Client: The target is an anti-sigma factor antagonist from Dermacoccaceae: MKDCPGDATDLTPKGPPVTDLDITGTDEGDFTVVRLVGDVDVSAAARLRDGLGRLITAPDEKVLVDLTDVPFLDSTGLGVLVARLKQLRQGGGDLGLVVPSERLMRNLRITGLDRVFNVYGSVREAVSGK

The starting nanobody is: EVQLVESGGGLVQPGRSLTLSCAASGFKLSDEQTGWYRQAPGKQRELVAAIIFGVPYYADSVKGRFTISRDNAKNSIYLQMNSLRPEDTALYYCARVFFAGGDVNVVWGQGTQVTVSS

This is the structural model for those sequences.
Amino acid sequence: MKDCPGDATDLTPKGPPVTDLDITGTDEGDFTVVRLVGDVDVSAAARLRDGLGRLITAPDEKVLVDLTDVPFLDSTGLGVLVARLKQLRQGGGDLGLVVPSERLMRNLRITGLDRVFNVYGSVREAVSGK
Amino acid sequence: EVQLVESGGGLVQPGRSLTLSCAASGFKLSDEQTGWYRQAPGKQRELVAAIIFGVPYYADSVKGRFTISRDNAKNSIYLQMNSLRPEDTALYYCARVFFAGGDVNVVWGQGTQVTVSS
């Protein structure tokens, strides 16, 4: 695994990490719930793209991306999510976001993305239909 | 360095049209989220229209009347404003919206005044 040691701001030595972003999937009601843990930025974009591709196997799938344990989400990560949303909507599915963080919700409102995605405060809220 | 310069504002009668322009320098508009905001006297600044990862967004108050567009060759965005109403009177800003340090940041232009009055 190749790291970029030129980033002088990363002074935390660790054992050999495979990735900073963990991606897991579960089924809840009619939804495939994709839980993300860790930062979602340019360094995680390929892993996010690949993980979504692995966990979303039908073109009409209803997906929730759970951002509960995502402290940092940038334009690159959001772009990956929007691309998947468009793909699923073309197939008759959808991709919603679970955003309990007030900071992330503020970011979605400023960018207008809360008008692009269906956004929920919790997985339970989304599954229950509110 | 990074600049957004709005133009095209003015005084118009209700029902008329205006086109606002925003010229960007120091960055490529095609690589960024950009949009139009407005602030009326005594009111908070509000998002009017934006291109968000290629998805156009419009505030409910302007849907069907305003159209946002981008010209990558001129590194400019435009707001076509049709059927203008007195309540559209505001200072209109072009804005670049980007992430830095995990927060959304906005770079504002200077603004161009639109006044809709009889």

Consultant: All structures and outcomes here are computed predictions, with no measurements behind them.

Client: Numbering each chain sequentially, does the binder substitution p.Tyr57Ala improve binding?

Consultant: Yes, predicted binding improves greatly. In CDR2, Tyr57 lies against target Arg115, whereas alanine only grazes target Gly112 and Val116. The binder's framework Asp60 gains a salt bridge with Arg115, so removing the ring probably lets those charges meet. This variant becomes the parent sequence.

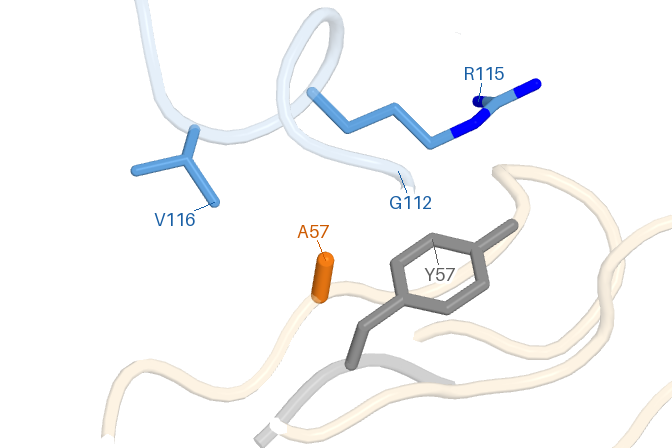
Substitution p.Tyr57Ala, with the old side chain gray, the new one orange, and target Gly112, Arg115 and Val116 blue. The close-ups each come from a single predicted structure, whose polar contacts are dashed; the text goes by what most predictions agree on, which may be fewer bonds.

Client: Does binding survive p.Ile52Phe, p.Gly102Leu, p.Asp103Trp and p.Val106Tyr intact?

Consultant: No, it is predicted to weaken, so the parent sequence stays. Phe52 in CDR2 extends beyond target Leu113 to Thr111, Gly112 and Val116. However, Trp103 in CDR3 gives up the salt bridge to target Arg103, and framework Tyr37 loses its hydrogen bond to the target's Ile110 backbone. Those losses may outweigh the extra packing, though no substitution can be singled out.

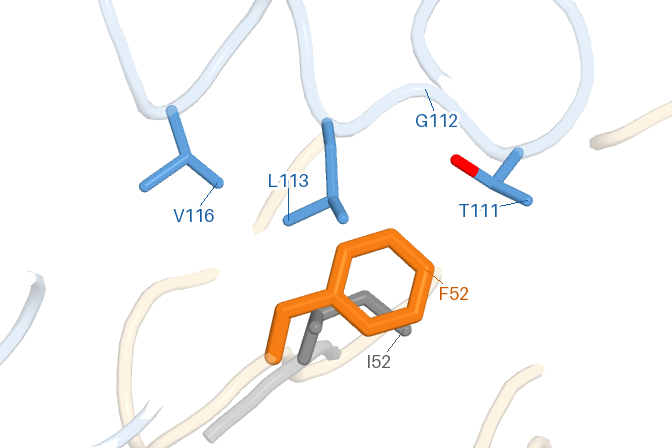
Substitution p.Ile52Phe beside target Thr111, Gly112, Leu113 and Val116.

Client: Would p.Phe99Trp hurt how this binder sticks?

Consultant: No, it is actually predicted to help, and it is carried forward. Both rings at this CDR3 position rest against target Asp74, Ser75, Leu78 and Thr111. The larger indole may fill that space better, but the unchanged partners leave the gain unexplained.

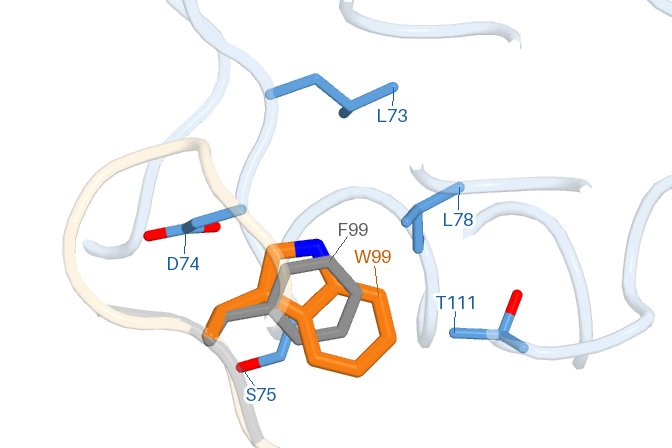
Substitution p.Phe99Trp with target Asp74, Ser75, Leu78 and Thr111.

Client: Do p.Phe53His, p.Val55Glu, p.Gly101Leu and p.Asp103Thr improve binding?

Consultant: No, they make predicted binding far worse and are dropped. In CDR2, His53 hydrogen-bonds to the target's Ser75 backbone but loses phenylalanine's contact with Leu78 and Val82. Binder Glu55 forms a salt bridge with target Lys86 while leaving Val116, and binder Thr103 loses the bridges to target Arg103 and Arg106. Polar side chains may suit the hydrophobic patch poorly, although the effects cannot be separated.

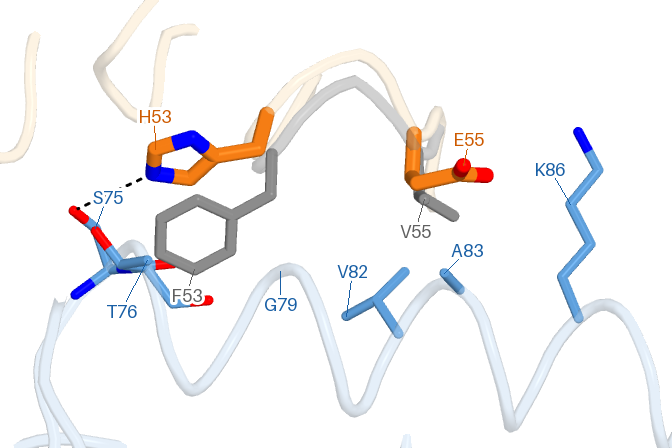
Substitutions p.Phe53His and p.Val55Glu near target Ser75, Val82 and Lys86, with the old binder overlaid on the new pose.

Client: Does binding come through p.Val104Pro intact?

Consultant: No, modelled binding weakens sharply, so valine stays. Proline keeps this CDR3 position against target Asn107, Ile110 and Thr111 but, lacking an amide hydrogen, loses the backbone hydrogen bond to Asn107. Binder Ile52 and Ala57 also lose their packing against target Thr111 and Gly112, respectively. Proline may seat the loop poorly in this particular sequence.

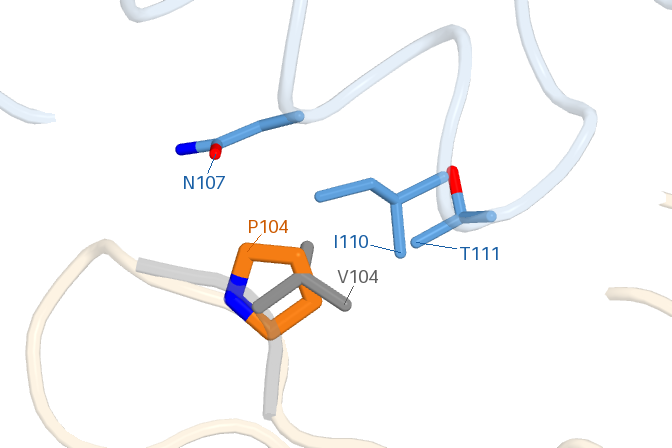
Substitution p.Val104Pro beside target Asn107, Ile110 and Thr111.

Client: Would p.Lys28Thr, p.Ala57Ser, p.Trp99Phe and p.Val104Ala hurt?

Consultant: Yes, they are predicted to hurt badly, and none is kept. Binder position 28, in CDR1, has no lasting target contact either way. Ser57 only brushes target Gly112, Phe99 offers a smaller ring, and Ala104 no longer reaches target Thr111. Reduced nonpolar packing is a plausible shared cause.

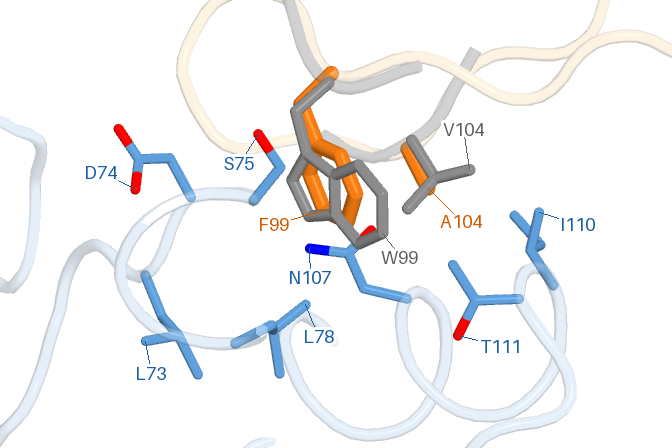
Substitutions p.Trp99Phe and p.Val104Ala with target Leu78, Asn107, Ile110 and Thr111.

Client: Does combining p.Val55Tyr, p.Trp99Phe, p.Val104Ala and p.Asn105Gln improve binding?

Consultant: No, computed binding is much worse, and the parent sequence stands. Tyr55 keeps target Lys86 but loses Val116, while Ala104 again loses target Thr111. Binder position 105 makes no consistent contact before or after. This variant shares Phe99 and Ala104 with the previous one, which casts suspicion on that pair without isolating either.

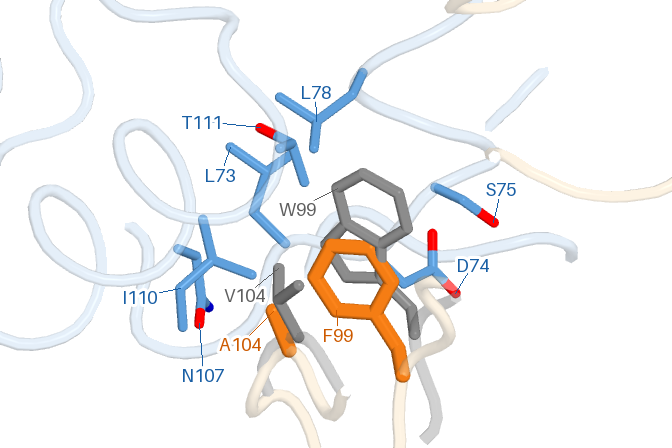
Substitutions p.Trp99Phe and p.Val104Ala near target Asp74, Ser75, Asn107 and Thr111.

Client: Does binding survive p.Val106Phe?

Consultant: Yes, and it is predicted to improve. Valine at this CDR3 position scarcely reaches target Ile110, while phenylalanine settles against it, probably burying more of that hydrophobic side chain. Phe106 joins the parent sequence.

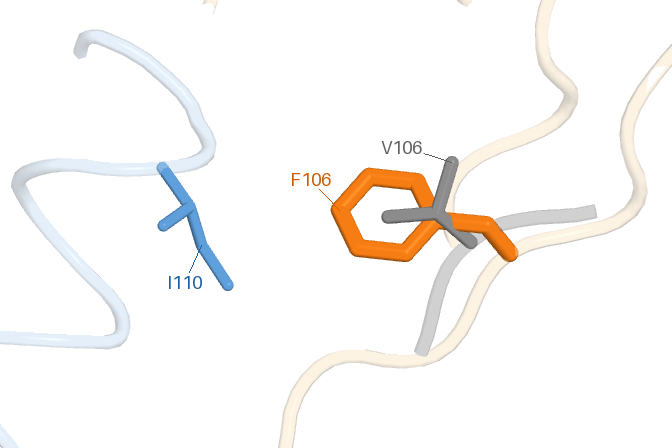
Substitution p.Val106Phe beside target Ile110.

Client: Would p.Val97Ile hurt binding?

Consultant: No, no real effect is expected. Either side chain at this CDR3 position only skims target Thr111, so the extra carbon appears to add little. Valine stays.

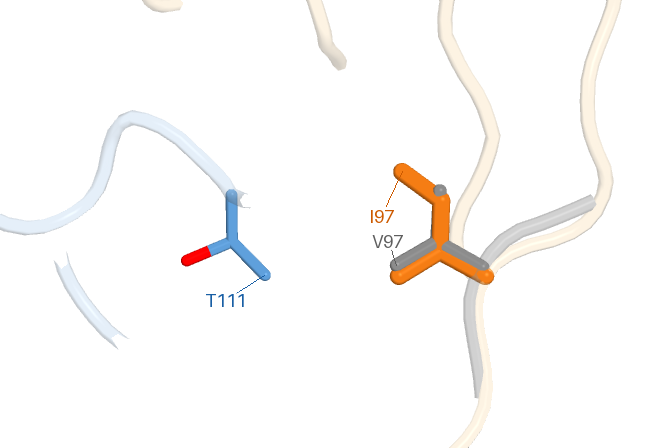
Substitution p.Val97Ile beside target Thr111.

Client: Do p.Tyr58His, p.Ala59Ser, p.Gly101Glu and p.Asp103Thr improve binding?

Consultant: No, the prediction is roughly neutral, and they are not kept. In CDR2, His58 gains a backbone hydrogen bond with target Arg115, while position 59 stays marginal. In CDR3, Gly101's backbone hydrogen bond and Asp103's salt bridge, both to target Arg103, disappear. Either the gain offsets the losses or those links matter only modestly.

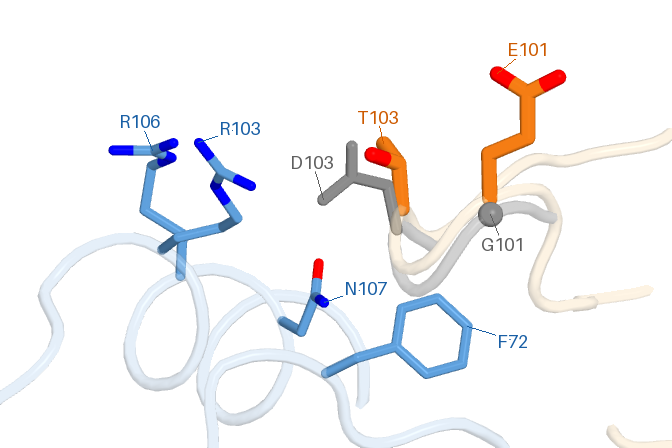
Substitutions p.Asp103Thr and p.Gly101Glu with target Phe72, Arg103, Arg106 and Asn107.

Client: Does binding withstand p.Ala57Ser, p.Val97Ile, p.Trp99Phe and p.Val104Ala?

Consultant: No, it weakens in the prediction, leaving the parent sequence unchanged. Ile97 now presses against target Thr111, but binder positions 52 and 104 lose that contact, and Ser57 eases away from target Gly112. The smaller Phe99 and Ala104 again accompany a decline, consistent with a need for bulk there.

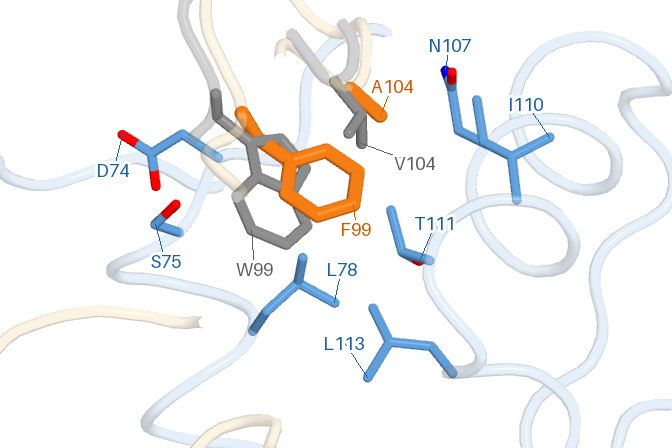
Substitutions p.Trp99Phe and p.Val104Ala with target Ser75, Leu78, Thr111 and Leu113.

Client: Would p.Pro56Thr loosen the binder's hold?

Consultant: No, predicted binding is about the same, so proline stays. Both residues at this CDR2 position lie at the fringe of target Val116. Neighbouring binder Val55 picks up target Val82, without evident benefit.

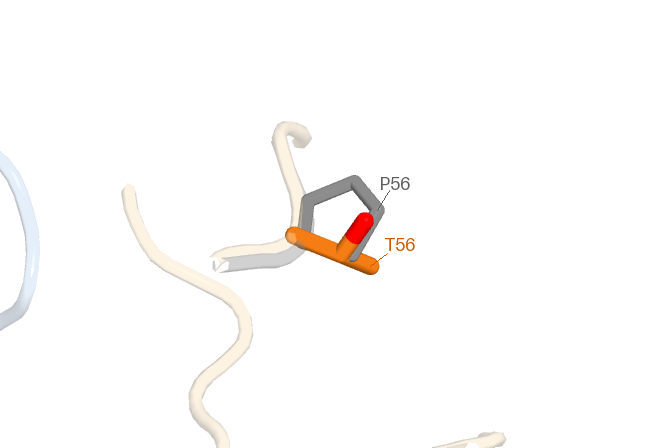
Substitution p.Pro56Thr, with no target residue close enough to be drawn.

Client: Does p.Val55Leu improve binding?

Consultant: No, it is modelled as roughly neutral and is not adopted. Leucine keeps target Lys86 and Val116 and adds Val82, while binder Trp99 gains target Leu113. Valine may already supply enough hydrophobic surface here.

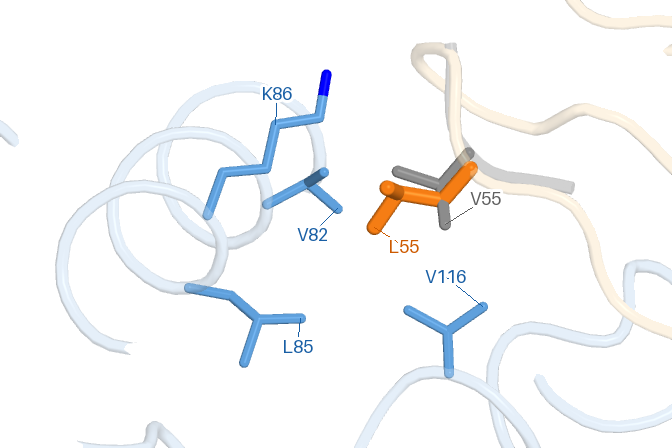
Substitution p.Val55Leu with target Val82, Leu85, Lys86 and Val116.

Client: Does binding survive p.Leu29Val, p.Pro56Thr, p.Val97Ile and p.Val104Pro intact?

Consultant: Yes, and predicted binding improves, making this variant the parent sequence. Val29 in CDR1 has no stable target contact, and Thr56 and Ile97 remain peripheral. Pro104 again keeps its packing but loses the hydrogen bond to target Asn107, and binder Gly102 loses its own. Meanwhile, binder Phe53 and Trp99 gain target Leu113, and Val55 gains target Val82.

That closer hydrophobic fit may compensate. Proline alone is strongly unfavorable in the earlier parent sequence, which lacks Phe106, so its effect seems to depend on context. The contacts don't reveal which substitution makes the difference.

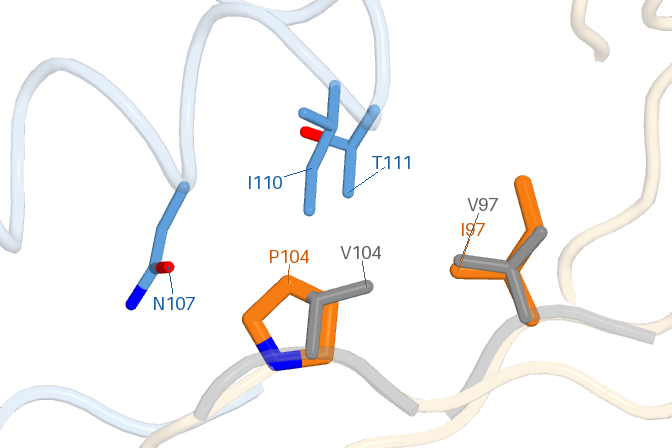
Substitutions p.Val104Pro and p.Val97Ile beside target Asn107, Ile110 and Thr111.

Client: Would p.Val55Leu hurt in this parent sequence?

Consultant: No, little change is predicted, and valine stays. Both side chains meet target Val82, Lys86 and Val116. A new backbone hydrogen bond between binder Phe53 and target Lys86 brings no clear advantage.

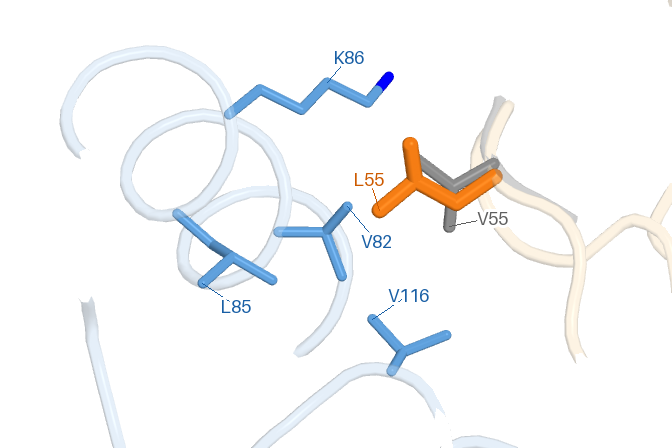
Substitution p.Val55Leu near target Val82, Leu85, Lys86 and Val116.

Client: Which design is best overall?

Consultant: It carries p.Leu29Val, p.Pro56Thr, p.Tyr57Ala, p.Val97Ile, p.Phe99Trp, p.Val104Pro and p.Val106Phe. Its interface is confidently modelled, and it is predicted to bind far better than the starting nanobody. Its sequence is: EVQLVESGGGLVQPGRSLTLSCAASGFKVSDEQTGWYRQAPGKQRELVAAIIFGVTAYADSVKGRFTISRDNAKNSIYLQMNSLRPEDTALYYCARIFWAGGDPNFVWGQGTQVTVSS

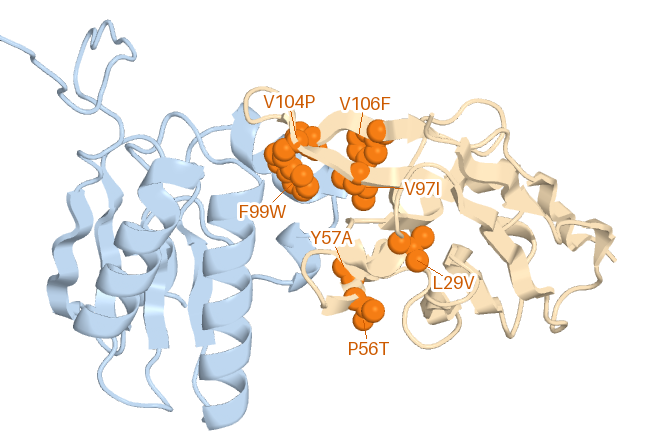
The final complex, with the target pale blue, the binder pale orange, and side chains that differ from the start as orange spheres.

Client: What does this target want from a binder?

Consultant: The predictions favor hydrophobic coverage of its helices. That means binder Phe53 against target Leu78, Val82 and Leu113, tryptophan at binder position 99 against target Leu78 and Thr111, and Phe106 against target Ile110. Valine or leucine suits binder position 55. Position 104 does best reaching target Thr111, with valine or, only in some contexts, proline.

Around that core, they favor a small alanine at binder position 57, with Asp60 pairing with target Arg115. Binder Tyr37 bonds to the target's Ile110 backbone, and Asp103 pairs with target Arg103, though that bridge appears replaceable.

They disfavor tyrosine at binder position 57. On the less direct evidence of combined substitutions, they also disfavor polar residues at 53 and 55, shrinking 99 and 104 together, and adding bulk at the expense of polar contacts.